Researcher: The binder covers a patch of interleukin-27 subunit beta formed mostly by loops, where aromatic and aliphatic side chains lie among polar and acidic ones. It is a helical minibinder of 92 residues.

The target sequence is: MSQRFLLSLALWASCSHGNAGTAALSQSRVRCRASRYPVAVDCSWTPLRAPNATSFIATYRLGVAAQQQSLPCLQPTPQATQCTIPDVHLFSTVPYVLNVTAVHPGGASSSLLAFVAERIIKPDPPERVRLRAAGQQLQVLWHPPASWPFPDIFSLKYRVRYRRHGASHFRQVGPIEATTFTLRTTKPHAKYCVQVSAQDLTDYGKPSDWSLPGQAEALKRD

The starting binder is: GFEKNLKEFKEKHEKMVERLLEKAKEKGLDEDDVYEIADKQYNRIVKQAESAKSEEEQDEFFKIAKSENFQEDLFGYILRLVEMKYAKKKAQ

Co-folded model of the target and the binder:
Amino acid sequence: MSQRFLLSLALWASCSHGNAGTAALSQSRVRCRASRYPVAVDCSWTPLRAPNATSFIATYRLGVAAQQQSLPCLQPTPQATQCTIPDVHLFSTVPYVLNVTAVHPGGASSSLLAFVAERIIKPDPPERVRLRAAGQQLQVLWHPPASWPFPDIFSLKYRVRYRRHGASHFRQVGPIEATTFTLRTTKPHAKYCVQVSAQDLTDYGKPSDWSLPGQAEALKRD
Amino acid sequence: GFEKNLKEFKEKHEKMVERLLEKAKEKGLDEDDVYEIADKQYNRIVKQAESAKSEEEQDEFFKIAKSENFQEDLFGYILRLVEMKYAKKKAQ
Repeated sequence: MSQRFLLSLALWASCSHGNAGTAALSQSRVRCRASRYPVAVDCSWTPLRAPNATSFIATYRLGVAAQQQSLPCLQPTPQATQCTIPDVHLFSTVPYVLNVTAVHPGGASSSLLAFVAERIIKPDPPERVRLRAAGQQLQVLWHPPASWPFPDIFSLKYRVRYRRHGASHFRQVGPIEATTFTLRTTKPHAKYCVQVSAQDLTDYGKPSDWSLPGQAEALKRD
Repeated sequence: GFEKNLKEFKEKHEKMVERLLEKAKEKGLDEDDVYEIADKQYNRIVKQAESAKSEEEQDEFFKIAKSENFQEDLFGYILRLVEMKYAKKKAQ
């Protein structure tokens, strides 16, 4: 009795736990970010329960009018879950409408995303974060993300977070426009975890993810 | 060359400044801030062009800088900076 009951529950749970694809084509969450001004907008989606052999057709148009010409959102392969919109107007109020159509033997479905490029600005993290110790000072240096081609014209501001190894909480400083920050250490030879984030100076969009932790600079050999 | 490209960009920039001043008047923003910030951005763009490693790279940069997309982005960027400066003045 108990084994048959348990087996029936396992089979029932397996059958009743059908997949999210019971609607044949699940809506994908489509997201876009502008991290390569003025080069491109990068978009991605997470297909829910996509059947084998699912491919995607990604297109976009400028403006909401249906008569606007659709252009390809560039995909590396038909099965890719990402695409790129080239030649983008980042600080323009012209809306983009992205259409992602999932296609598989069982049918097709579409997802639409409308966005204004300036609202989806999100830089890549700062790069080459380095730590240079000098006496009671720890100098942090970094570079703007390479994907952001004109950081001197369309400025970024930075936030720095740091903690001593073993500490439970980060301290945070910024925003600052410089690409260096110096903190005064109170303990010689203390090791710090330091990370940097970039954001558009004019506060459009979102800040970048935190950088990889800073690397100590190698000492020159005598 | 550089002189022709710069002249063409300067003309577009002067028209942009006229548009910025009209917008600043509509929004009650300080016209002196428009001039200050627009001049700063102009000089940064010229410096970017001068830092190019080759004549080809410099020409490509000016092609970008004179484009309608870049001009609209720069307009919005400068206006935003003026608005942020105004907001700081009001908060003090």

Modeller: All structures and binding outcomes here are computed predictions, not measurements. Each candidate is compared with its parent, the best design up to that point.

Researcher: Take F70I. In the binder's fourth helix, F70 rests against the target's I153 and F154. What happens with isoleucine?

Modeller: It brings a large predicted loss, and the candidate cannot be placed reliably on the target. There are no new contacts to interpret, but a shorter, branched side chain probably cannot fill the space the ring occupies. F70 stays.

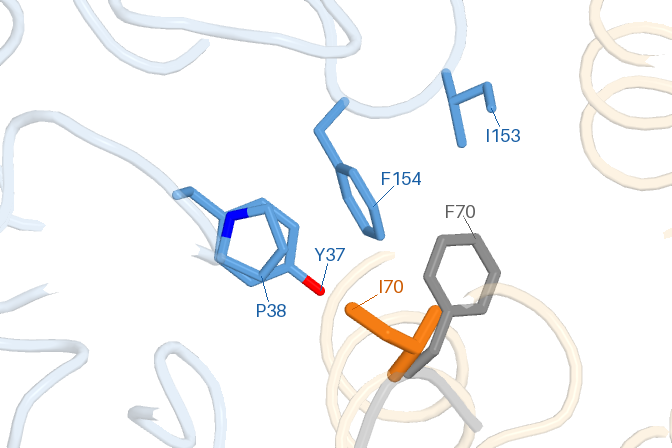
F70I is overlaid on the parent's pose near target Y37, P38, I153 and F154, with the old side chain gray, the new one orange and target residues blue. In every panel, a dashed line is a polar contact in that particular model; the text goes by what most predictions agree on, which may be fewer bonds.

Researcher: Binder Q41, in the second helix, hydrogen-bonds to the backbone of target I153. How does Q41M fare?

Modeller: Predicted binding is about the same. Methionine lies against I153, and binder Y77 picks up a contact with target Y37. Nonpolar contact may make up for the missing hydrogen bond. The parent keeps Q41.

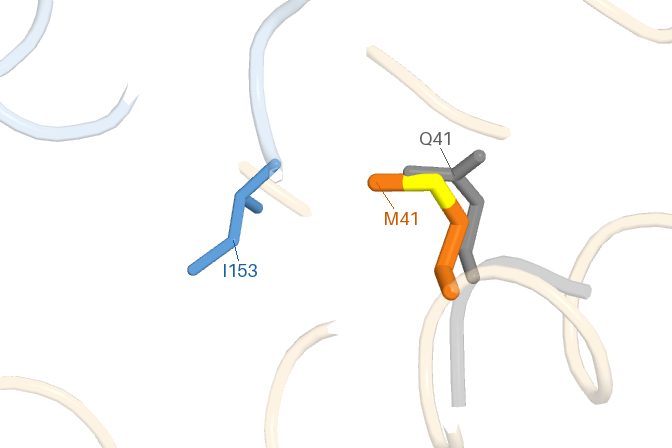
Q41M is shown beside target I153.

Researcher: G76, in the binder's fourth helix, has no lasting contact with the target. What does G76M do?

Modeller: That gives a predicted gain. Methionine reaches target F91, and its flexible, nonpolar chain likely covers aromatic surface that glycine leaves open. It may also steady the helix, a shape glycine disfavors. This candidate becomes the parent.

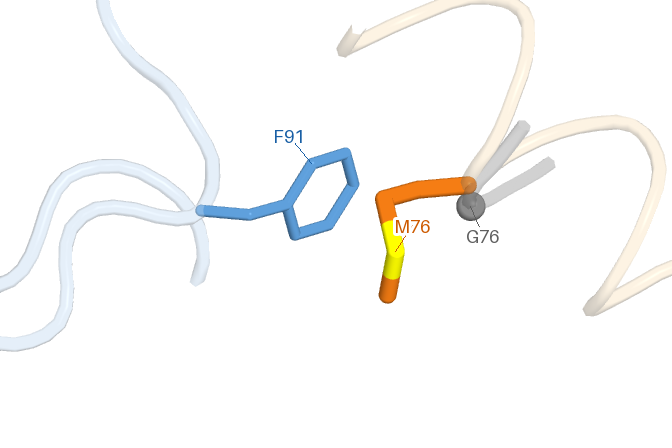
G76M is shown with target F91.

Researcher: What about I45W and L74I together? Binder I45, in the second helix, touches target I153, while L74, in the fourth, touches target F154.

Modeller: The pair produces a large predicted loss. Both new residues keep those partners, while binder N69 loses a hydrogen bond that it makes to target D87 in the parent. Tryptophan's bulk or isoleucine's branching near the backbone could disturb the fit, but their effects cannot be separated. Neither is kept.

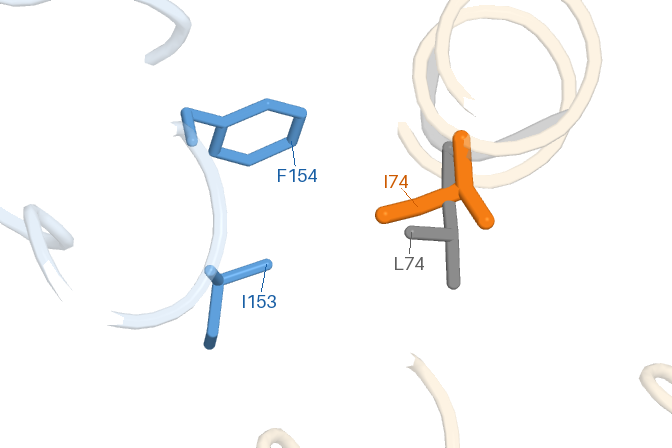
L74I is shown near target I153 and F154.

Researcher: In the second helix, binder R44 hydrogen-bonds to target S155. What is predicted for R44W?

Modeller: A large loss. Tryptophan gives up that bond and meets target F150, D152 and I153, and binder Y77 reaches target Y204. However, binder Q48 and F61 both lose I153, and N69 loses its bond to target D87. The bulky ring seems to gain its contacts at its neighbors' expense, so R44 remains.

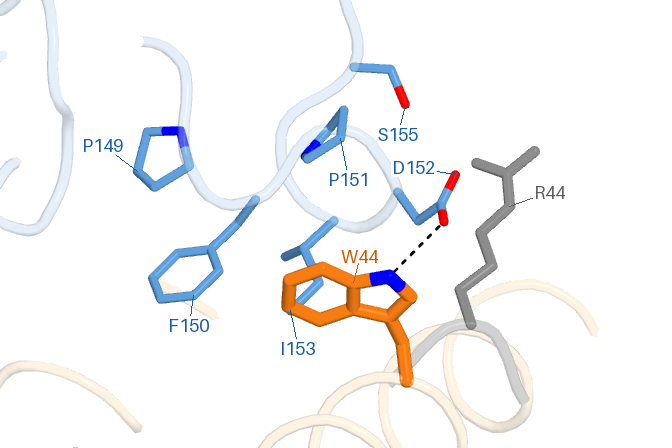
R44W is shown among target residues including F150, D152, I153 and S155.

Researcher: Consider S67N with D73Y. Binder S67 sits in a loop without a consistent target partner, and D73, in the fourth helix, lies against target P38 and F91.

Modeller: Together they yield a predicted gain. N67 hydrogen-bonds to target D87. Y73 hydrogen-bonds to target Y37 and D200 and touches Y37, P38, F91 and F154. Binder N69 also gains a bond to the backbone of target V88. The benefit could come from the added contacts or from removing a charge beside nonpolar residues, so neither mutation can take the credit alone. Both pass into the new parent.

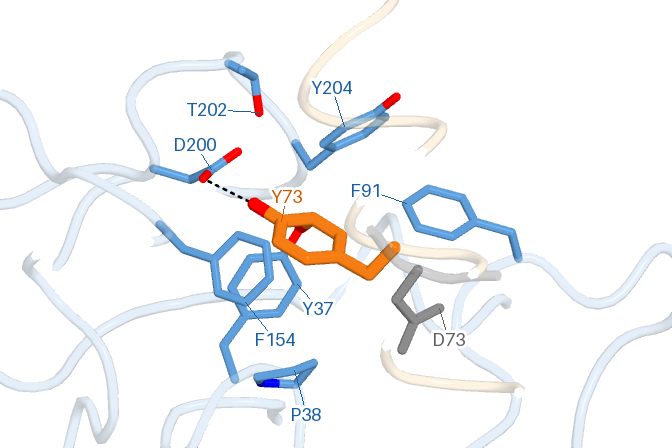
D73Y is shown with target residues including Y37, P38, F91, F154 and D200.

Researcher: Binder L81, further along the fourth helix, touches target L201 and T202. How does L81F compare?

Modeller: The predicted loss is large. Phenylalanine keeps L201 but loses T202, and binder R44 trades its bond to target S155 for contact with I153. The rigid ring may fit this loop poorly and shift the binder. Leucine stays.

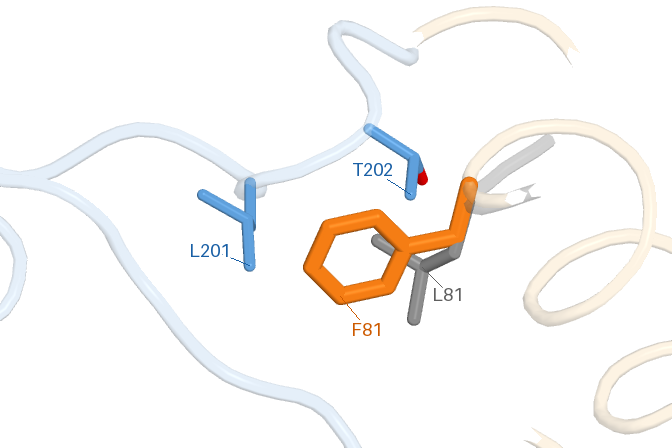
L81F is shown beside target L201 and T202.

Researcher: Its neighbor R80 hydrogen-bonds to the backbone of target T202 and leans against T202 and Y204. What follows from R80K?

Modeller: A predicted loss. Lysine still touches both residues, and binder R44 gains contact with target I153, but the bond to T202 disappears. Since the charge is unchanged, arginine's reach and hydrogen-bonding geometry probably matter. R80 is retained.

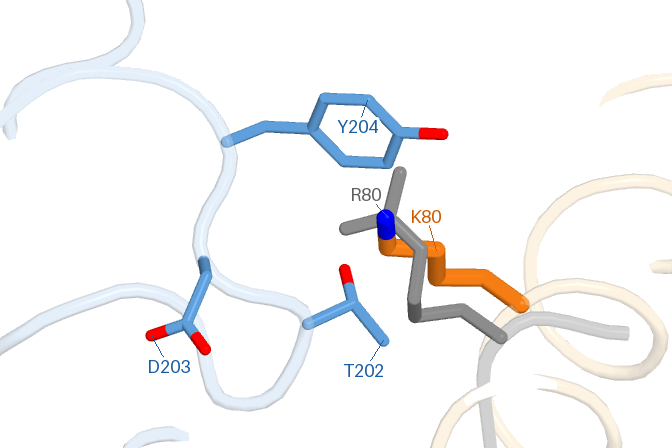
R80K is shown with target T202, D203 and Y204.

Researcher: And R80F, replacing that same arginine beside target T202 and Y204?

Modeller: Here the predicted loss is large, and no dependable bound arrangement emerges. Phenylalanine's side chain can offer neither a hydrogen bond nor a charge, which may be why it fares worse than lysine. The parent is unchanged.

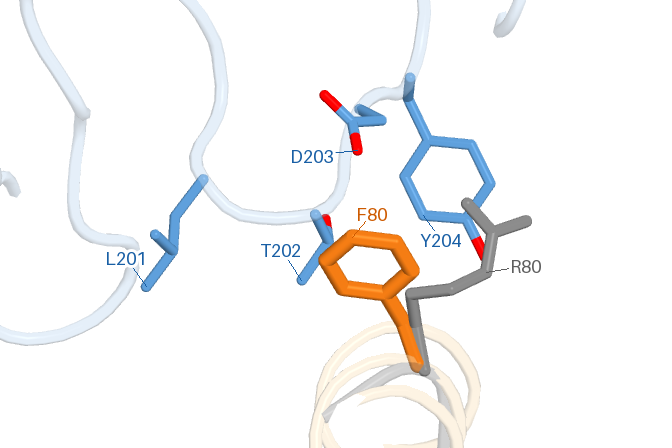
R80F is overlaid on the parent's pose near target L201, T202, D203 and Y204.

Researcher: Binder Y73 now hydrogen-bonds to target Y37 and D200 and touches Y37, P38, F91 and F154. What does Y73A do?

Modeller: It produces a predicted gain. Alanine touches only P38 and F91, and binder N69 loses its bond to the backbone of target V88, so the contacts do not explain the result. Perhaps tyrosine crowds the site, or alanine's preference for helices helps. Either way, the earlier gain is no proof that tyrosine is needed. The new parent carries A73 alongside N67 and M76.

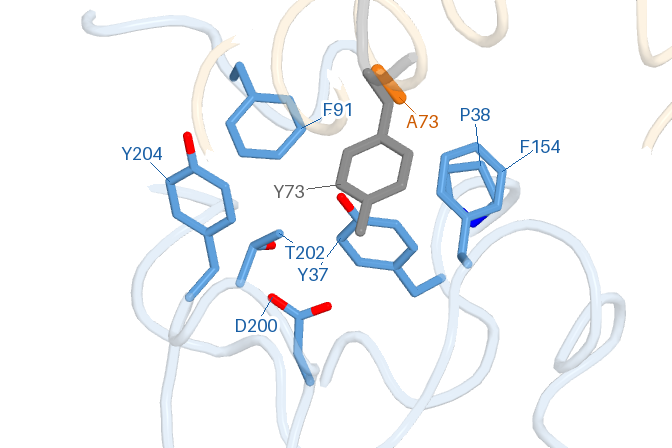
Y73A is shown among target residues including Y37, P38, F91, F154 and D200.

Researcher: In the fourth helix, binder Y77 touches target F154 and T202 and hydrogen-bonds to the backbone of S155. What about Y77H?

Modeller: The prediction hardly moves. Histidine keeps F154 and T202 but not the bond. Meanwhile, binder A73 reaches F154, and R80 hydrogen-bonds to target Y204. These additions may offset the missing bond. The parent keeps Y77.

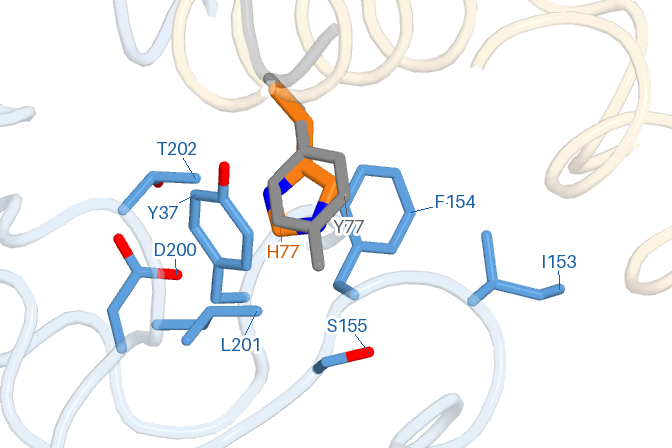
Y77H is shown with target residues including F154, S155 and T202.

Researcher: Binder Q48, in the second helix, lies against target F150 and I153. How does Q48Y turn out?

Modeller: There is no clear predicted gain or loss. Tyrosine meets the same residues, and binder N69 adds a contact with target D87. The ring apparently offers little beyond what glutamine supplies, and it is not carried forward.

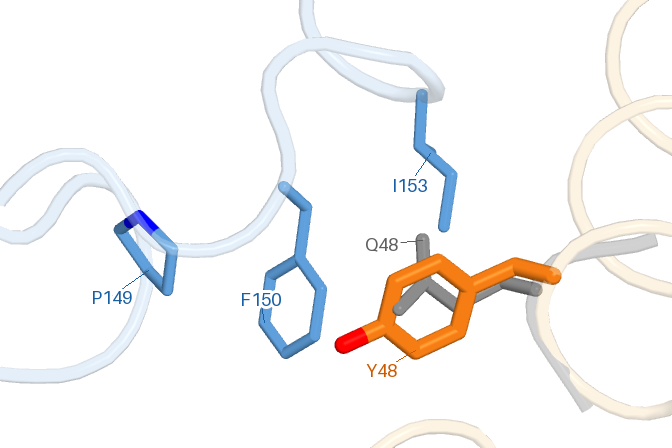
Q48Y is shown near target P149, F150 and I153.

Researcher: Binder A73 touches target P38 and F91. What happens with A73S?

Modeller: Predicted binding stays about level, and serine has the same partners. A small, uncharged side chain seems sufficient here, with or without a hydroxyl. Alanine remains.

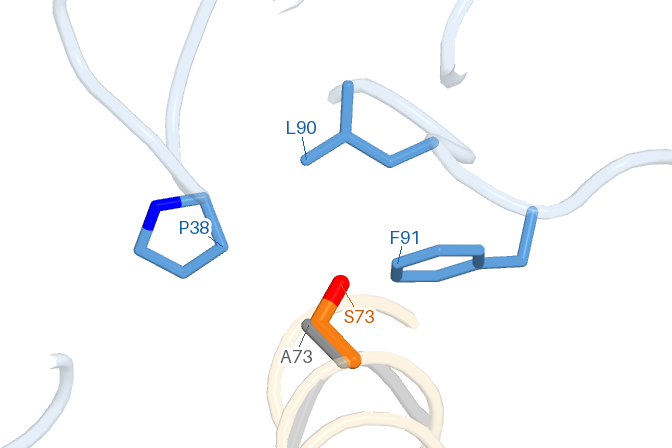
A73S is shown beside target P38, L90 and F91.

Researcher: Back at binder Q48, against target F150 and I153, what does Q48K do?

Modeller: It leaves the prediction essentially unchanged. Lysine touches both residues, probably through its hydrocarbon stem. With glutamine, tyrosine and lysine faring alike, the position looks tolerant. Q48 stays.

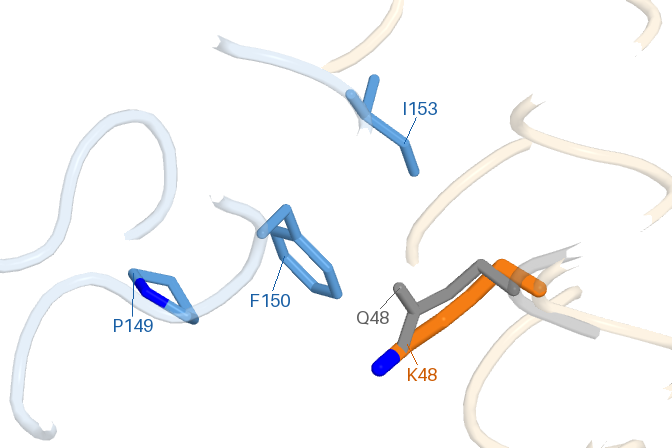
Q48K is shown with target P149, F150 and I153.

Researcher: Binder N69, early in the fourth helix, hydrogen-bonds to target H89 and to both the backbone and side chain of D87. It also touches V88 and H89. How does N69L fare?

Modeller: The result is a predicted loss. Leucine rests against D87, V88 and H89 without those bonds. Binder N67 also loses its bond to D87, Q48 loses target F150, and A73 swaps target F91 for F154. This loop likely needs a polar partner, which similar size alone cannot replace. N69 is kept.

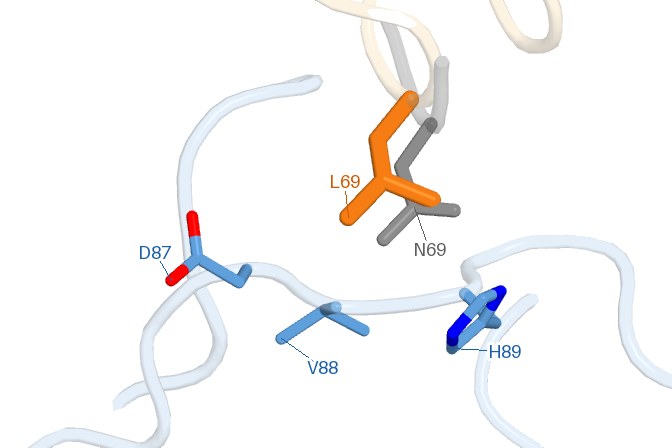
N69L is shown beside target D87, V88 and H89.

Researcher: What about R44K, at the binder arginine that hydrogen-bonds to target S155?

Modeller: Little changes in predicted binding. Lysine touches target I153 and lacks the S155 bond. That bond therefore looks dispensable, which suggests that tryptophan's trouble here is its bulk or its lack of charge. The parent keeps arginine.

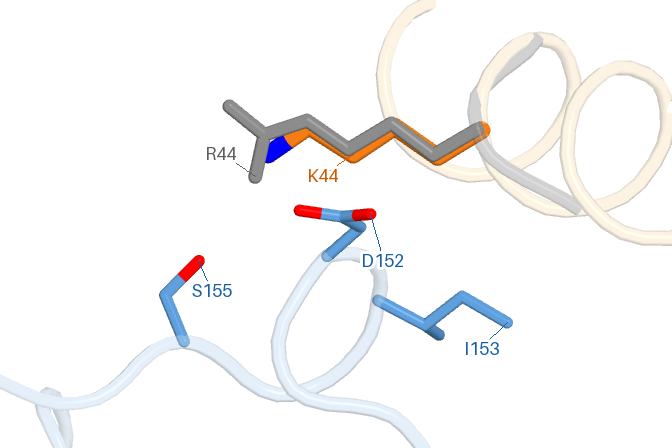
R44K is shown near target D152, I153 and S155.

Researcher: Take F61M with M84Q. Binder F61, in the third helix, touches target F150 and I153, and M84, in the fourth, touches target T202.

Modeller: This candidate is predicted to be on a par with the parent. M61 keeps F150 but loses I153, while Q84 exchanges the T202 contact for a hydrogen bond to target D203. Both mutations could be neutral, or their effects could cancel. Neither is adopted.

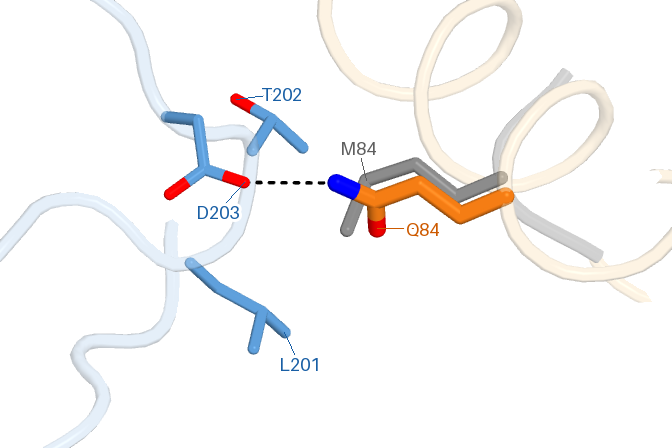
M84Q is shown with target L201, T202 and D203.

Researcher: Which design is best overall?

Modeller: The one that differs from the start by S67N, D73A and G76M. It shows a large predicted gain over the starting binder, and its interface is modelled with confidence.

Its sequence is: GFEKNLKEFKEKHEKMVERLLEKAKEKGLDEDDVYEIADKQYNRIVKQAESAKSEEEQDEFFKIAKNENFQEALFMYILRLVEMKYAKKKAQ

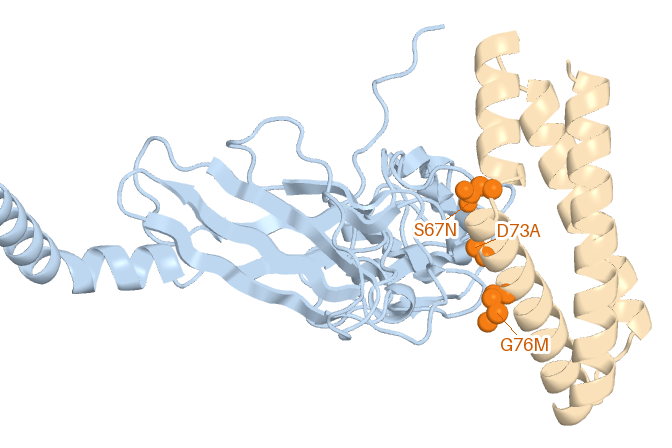
The whole final complex is shown with the target pale blue, the binder pale orange and the side chains that differ from the start as orange spheres.

Researcher: What does this target want from a binder?

Modeller: The predictions favor a nonpolar center carried largely by the binder's fourth helix. They favor an aromatic ring at F70, against target P38, F150 and F154, a long nonpolar chain at M76, against target F91, and leucine at 81, against target L201 and T202. Binder I45 and L74 cover target I153 and F154 and are best left alone, though the evidence comes only from changing both together.

Around that center, they favor specific hydrogen bonds: binder N69 to target D87 and H89, and binder R80 to the backbone of target T202. Binder N67 may help at D87, but its effect is never isolated. Position 73 does best small and uncharged, while 41, 48 and 77 tolerate the replacements tried, and 44 accepts arginine or lysine.

The changes to avoid are a bulky ring at 44 or 81, isoleucine at 70, and side chains that give up the hydrogen bonds at 69 or 80. In these predictions, a side chain that suits its space counts for more than one that simply touches more of the target.